Engineer: The target is a quinone oxidoreductase-like protein from Bacillales.

Target sequence: MAGLTAWQALFTHGQLAKGEKVLIHAGAGGVGMFAIQFAKQAGAHVITTASERNHELLVSLGADQIIDYRTTRFEDVLSDVDVVFDTMGGDVQNNSFKVLKKYTGRIVSIVSNFDEELVKEYGVTAKNIWLEPDGQQLQEIADLLEQKKVRSVLDAEGKIVYLENIPDTANAFDKYKNI

Starting nanobody: EVQLVESGGGLVQAGDSLRLSCTASGRTLSDYAVAWFRQAPGKEREFVSVIIDEMDATDYADSVRGRFSISADSAKNTVYLQMNSLKPEDTAVYYCAVGEMLGLEVLRKPEFYSHWGQGTQVTVSS

Analyst: All structures and binding outcomes here are computed predictions, not laboratory measurements.

Engineer: Numbering each chain sequentially, the first round makes E100D/F112M in the binder's CDR3. What happens?

Analyst: Predicted binding is improved, and this becomes the baseline. E100 hydrogen-bonds to the backbone of target G30, whereas D100 engages the backbones of both G30 and V31. The shorter acid probably fits this helical stretch better. The pose shifts, and binder E54 gains hydrogen bonds to target Y69 and R70, though some packing on target A26 and A28 is lost. Neither residue at 112 makes a lasting contact, but the round does not separate the two mutations.

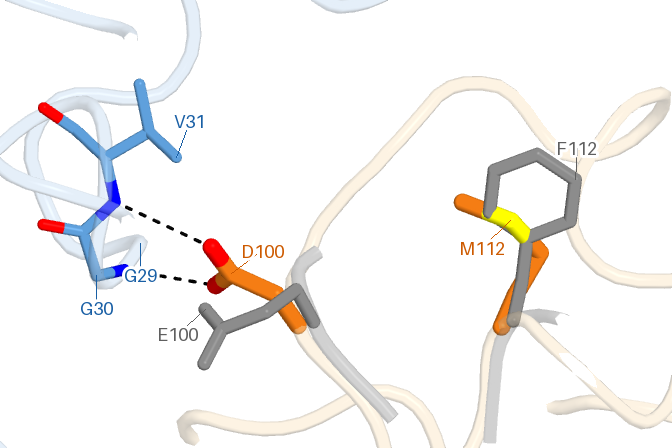
E100D/F112M near target G29, G30 and V31, with old side chains gray, new ones orange and target residues blue. These views use one predicted model apiece and draw its polar contacts as dashes; the discussion ignores those that don't recur across predictions.

Engineer: What about S30Y in CDR1?

Analyst: The modelled interface improves, so Y30 is carried forward. Serine bonds to target R53 through its backbone. Tyrosine instead lies against R53 and hydrogen-bonds to target S51 and R70. A ring tipped with a hydroxyl can do both jobs, which seems to outweigh the loss of the salt bridges from binder D31 and E54 to R53.

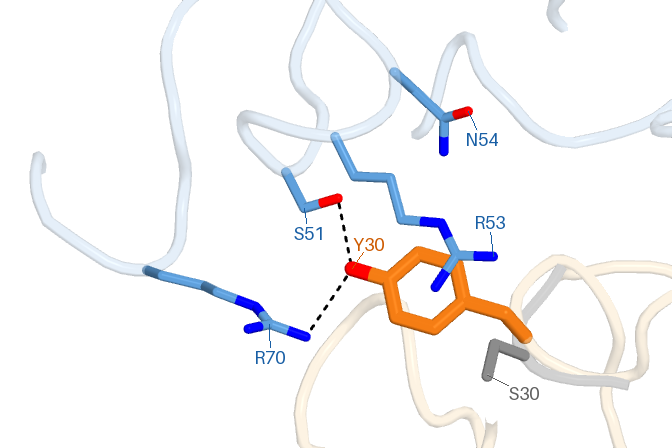
S30Y with target S51, R53, N54 and R70, the old binder overlaid on the new pose.

Engineer: And A57L in CDR2?

Analyst: Predicted binding is essentially unchanged, and the baseline stays. Alanine has no stable contact, and leucine only grazes target M88. Binder M55 and L102 gain packing on target A26 and T87, respectively, without evident benefit.

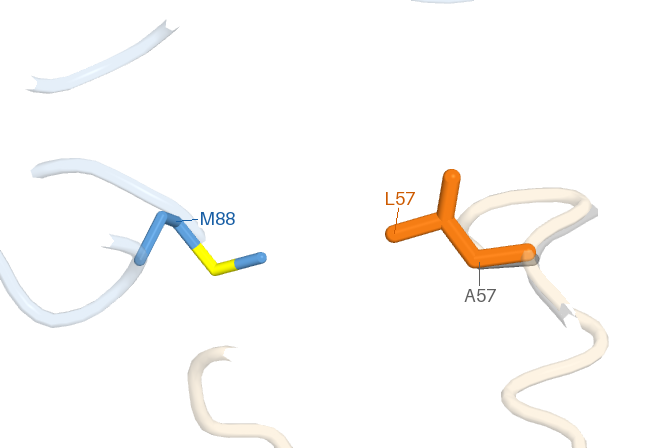
A57L beside target M88.

Engineer: How does D31F/D56W/Y113H fare?

Analyst: It is disfavored by the calculation. D31 hydrogen-bonds to target N54, while phenylalanine, lacking a polar group, merely brushes target A28 and N54. W56 rests against target R70 more fully than aspartate does, but binder Y30, D53 and E54 all lose their hydrogen bonds to that arginine. Position 113 stays out of contact. The lost bonds may explain the decline, though no single mutation can be blamed.

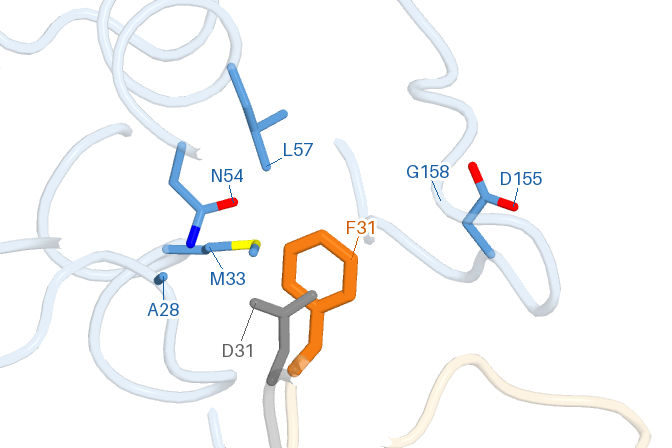
D31F among target residues including A28, N54 and L57.

Engineer: What does D31P/D100Y do?

Analyst: The modelled interface deteriorates sharply. Proline gives up the bond to target N54 and gains nothing. Y100 packs against target A2 and G30 and bonds to the backbone of target Y162, but the aspartate's bonds to G30 and V31 disappear. Removing two polar anchors together is a likely cause.

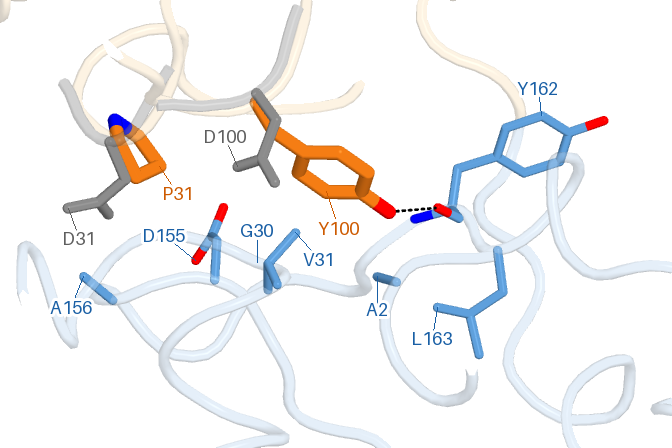
D31P/D100Y with target residues including A2, G30, V31 and Y162.

Engineer: Next is T28E/Y30I/Y113F.

Analyst: Predicted binding is reduced. Isoleucine still packs against target R53 and makes a backbone hydrogen bond to it, but cannot replace tyrosine's bonds to target S51 and R70. E28 loses threonine's faint touch on R53, and position 113 remains uninvolved. Binder D31 and E54 recover their salt bridges to R53, apparently too little compensation, while D31 lets go of target N54.

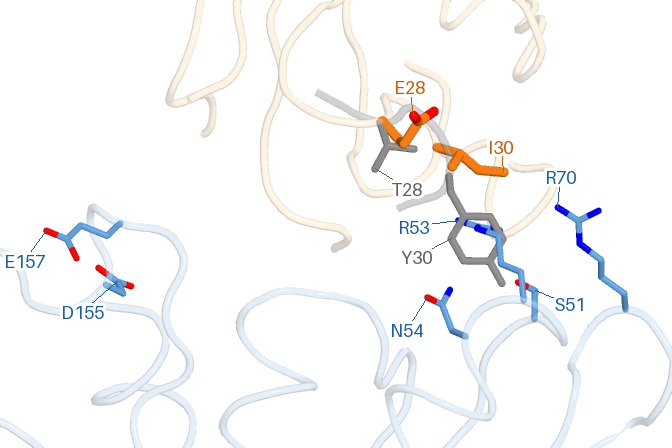
T28E/Y30I with target residues including S51, R53, N54 and R70.

Engineer: What about E54L alone, in CDR2?

Analyst: It is predicted to diminish binding greatly. Glutamate's hydrogen bonds reach target S51, N54 and Y69, with a backbone bond to R70 as well. With leucine, the binder cannot be placed reliably, so its contacts are unknown. A hydrocarbon side chain presumably cannot sustain this polar network.

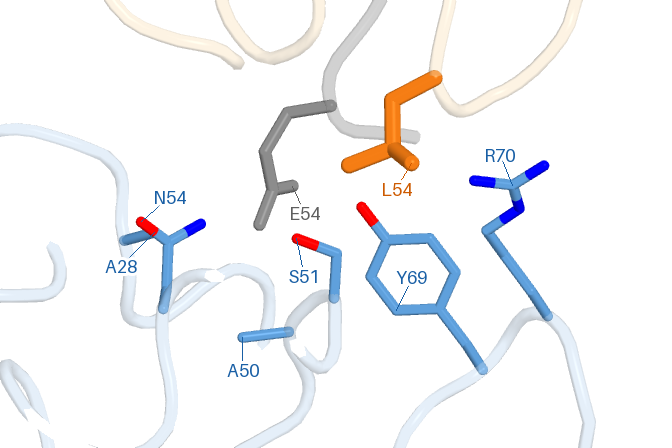
E54L with target residues including S51, N54, Y69 and R70.

Engineer: And in the combination T28S/Y30F/E54L?

Analyst: The calculation strongly disfavors it, again yielding no trustworthy pose. Besides the glutamate, the binder loses the Y30 hydroxyl, suited to bonding with target S51 and R70, and T28, which only skims target R53. E54L is damaging enough alone that little can be learned about its companions.

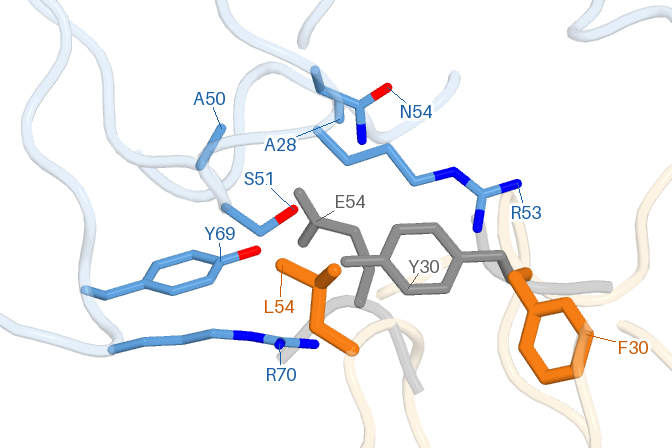
Y30F/E54L overlaid on the earlier pose, near target S51, R53, N54, Y69 and R70.

Engineer: What comes of T28Y/E54H/G103M?

Analyst: Predicted binding falls steeply, and the pose is uncertain. Histidine is polar but lacks glutamate's charge and shape, so it may fail to bridge target S51, N54 and Y69. G103 pairs its backbone with that of target T87, and a side chain might obstruct that approach. T28 has little contact to lose, but the effects cannot be separated.

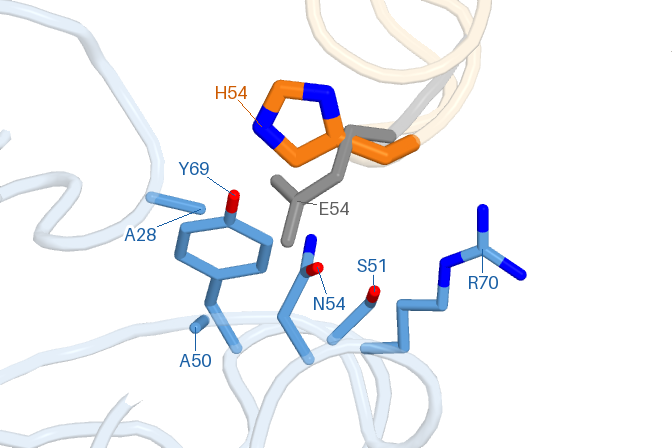
E54H overlaid on the earlier pose, near target S51, N54, Y69 and R70.

Engineer: How about D100V?

Analyst: The modelled interface deteriorates. Valine's side chain cannot hydrogen-bond to the backbone of target G30 and V31, and in the shifted pose it sits against target L138. Binder E111 and M112 pick up packing on target P133, which seems a poor exchange.

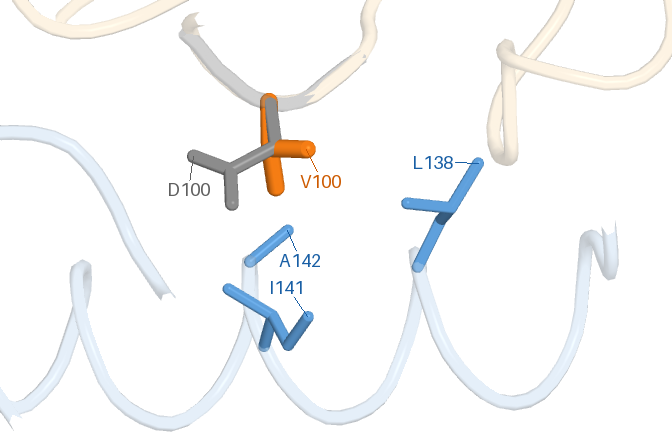
D100V with target L138, I141 and A142, the old binder overlaid on the new pose.

Engineer: What does D31N/Y32A/A57L give?

Analyst: It is predicted to boost binding, and all three mutations join the baseline. N31 keeps the hydrogen bond to target N54 and adds one to the backbone of target A28, plausibly because an amide can donate as well as accept. Position 32 has no stable contact either way, and L57 again grazes target M88. As the pose adjusts, binder E54 packs against A28 and framework S74 bonds to target R53. A57L alone is neutral, and N31 offers the clearest explanation, but its contribution is not isolated.

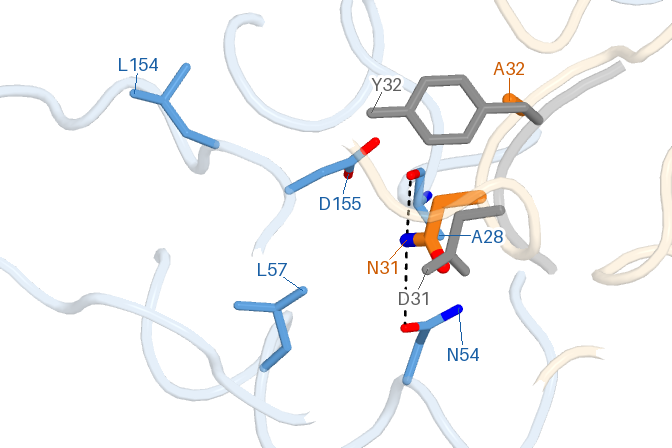
D31N/Y32A with target residues including A28, N54 and L57.

Engineer: What about L102A in CDR3?

Analyst: Predicted binding is greatly reduced. Leucine lightly touches target T87, M88, I110 and V111. Alanine keeps all but I110, and binder D100 and M101 even gain packing. These contacts do not explain so large a drop.

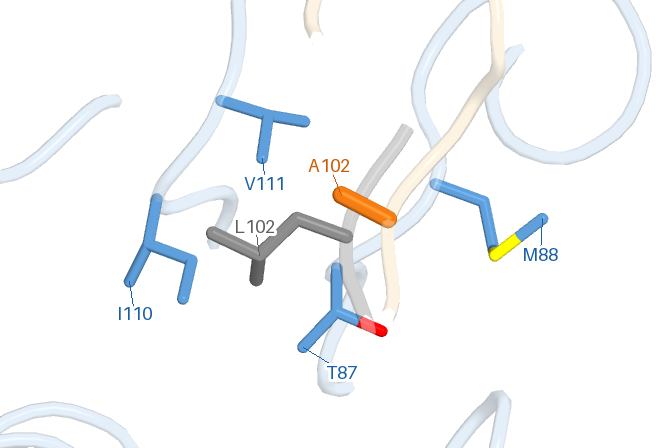
L102A beside target T87, M88, I110 and V111.

Engineer: And Y30H/M55Y/L102D?

Analyst: It is heavily disfavored by the calculation, with no dependable pose. In the baseline, Y30 bonds to target S51 and lies against R53, while M55 nestles against target A26, Y69 and M88. A rigid tyrosine may fit there less well than flexible methionine, and D102 would bring charge to a largely nonpolar patch. Any of the three could contribute.

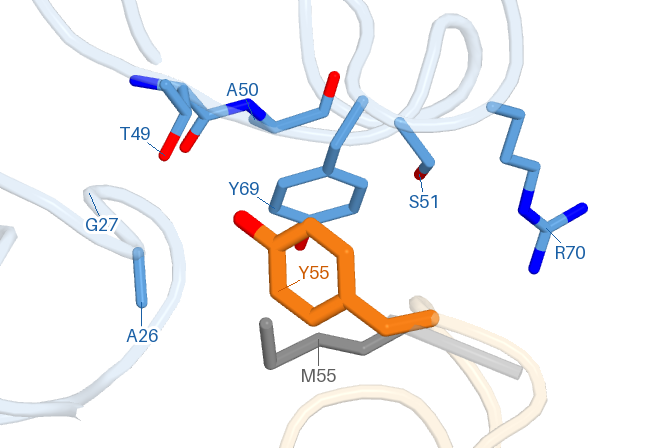
M55Y overlaid on the earlier pose, near target A26, S51, Y69 and R70.

Engineer: Y30S/D100E restores two starting residues. What follows?

Analyst: The modelled interface deteriorates. S30 trades tyrosine's packing and its bond to target S51 for a backbone bond to target R53. E100 bonds to target G30 but misses V31. Binder D53 and E54 gain salt bridges to R53, while binder S74 loses its bond there and M101 leaves target A28. This agrees with the first two rounds.

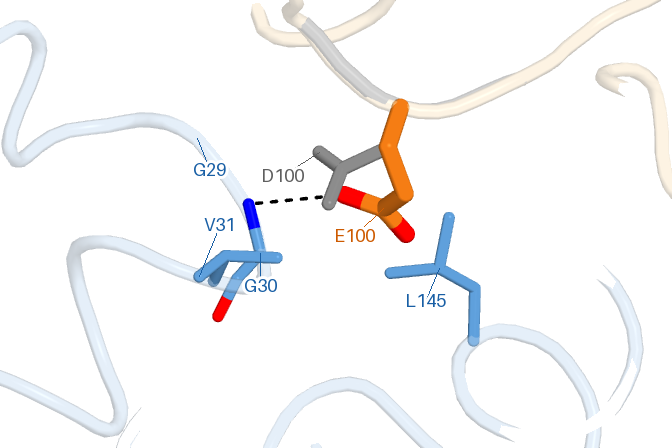
D100E with target G29, G30, V31 and L145, the old binder overlaid on the new pose.

Engineer: How does D100L compare with the baseline?

Analyst: It is predicted to diminish binding. Leucine packs against target G30 and V31, and binder L102 settles onto target I110, but the aspartate's hydrogen bonds are gone. As with valine, nonpolar contact appears unable to replace them.

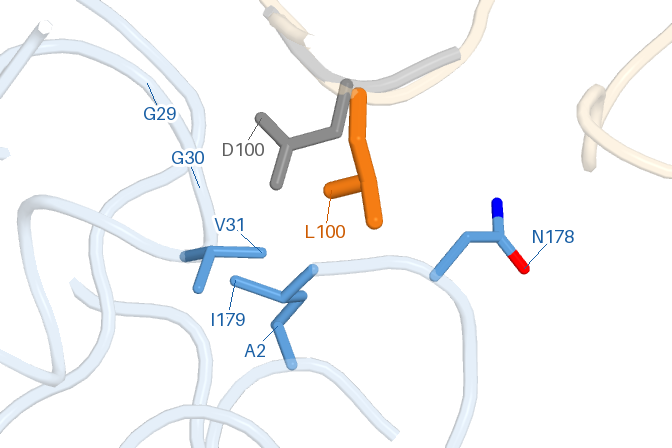
D100L with target residues including G29, G30 and V31.

Engineer: What about T28K/L29T in CDR1?

Analyst: Predicted binding stays about level, so neither mutation is kept. T28 and L29 make no lasting contact in this baseline. K28 reaches target A156 to no apparent advantage, and T29 stays clear of the target.

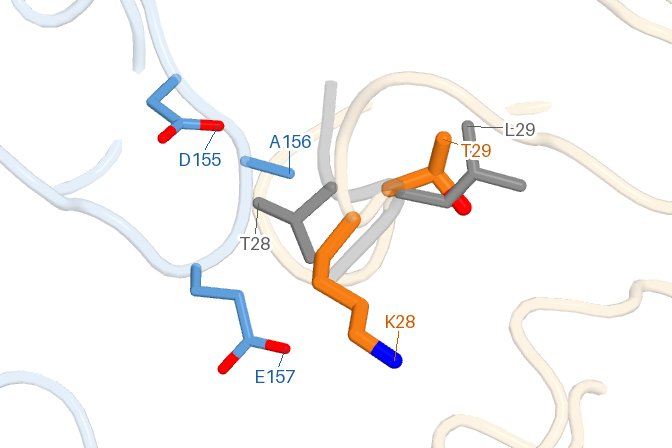
T28K/L29T near target D155, A156 and E157.

Engineer: And T28N/L102A?

Analyst: The calculation strongly disfavors the pair and finds no reliable pose. T28 has no stable contact to lose, whereas L102 lightly touches the patch around target M88 and I110. The earlier round with L102A alone makes that mutation the likelier cause.

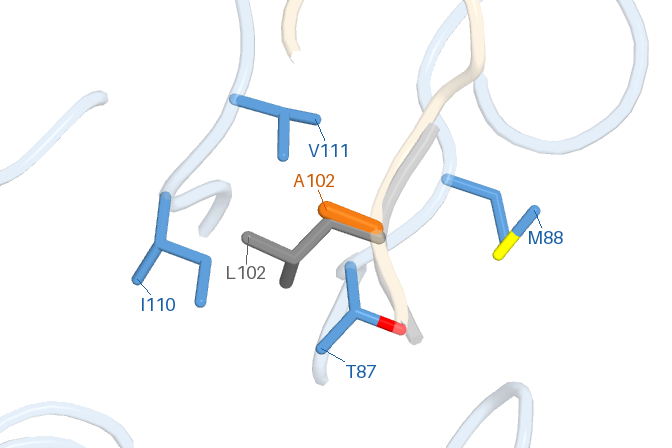
L102A overlaid on the earlier pose, beside target T87, M88, I110 and V111.

Engineer: Which design is best overall?

Analyst: The one carrying S30Y/D31N/Y32A/A57L/E100D/F112M. Its predicted binding is greatly improved over the start, and its interface is modelled with confidence.

Final sequence: EVQLVESGGGLVQAGDSLRLSCTASGRTLYNAAVAWFRQAPGKEREFVSVIIDEMDLTDYADSVRGRFSISADSAKNTVYLQMNSLKPEDTAVYYCAVGDMLGLEVLRKPEMYSHWGQGTQVTVSS

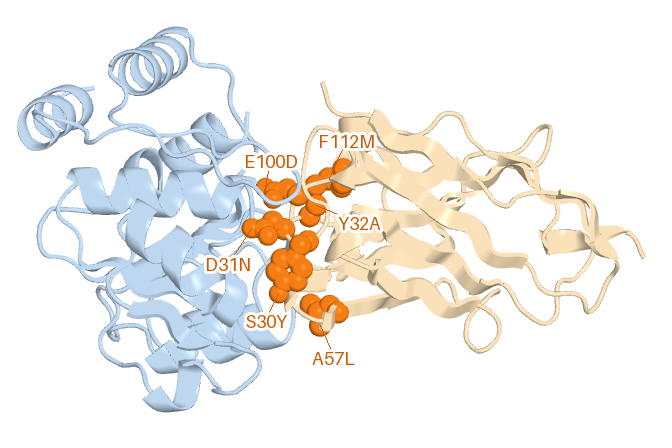
The whole final complex, with the target pale blue, the binder pale orange and side chains that differ from the start as orange spheres.

Engineer: So what does this target want from a binder?

Analyst: The predictions favor well-placed hydrogen bonds. On the binder, that means glutamate at 54 for target S51, N54 and Y69, and a short acid at 100 for the backbone of target G30 and V31. Tyrosine at 30 combines a bond to target S51 with packing on R53. An amide at 31 suits target A28 and N54, though its support comes from a combined round.

Around these, binder M55, M101 and V106 supply nonpolar packing, D53 and G103 make backbone bonds, and S74 bonds to target R53. Leucine at 102 is strongly preferred to alanine despite its light contacts.

The predictions argue against making binder positions 54 or 100 hydrophobic, shrinking L102, or giving up Y30, even when salt bridges to target R53 form in return.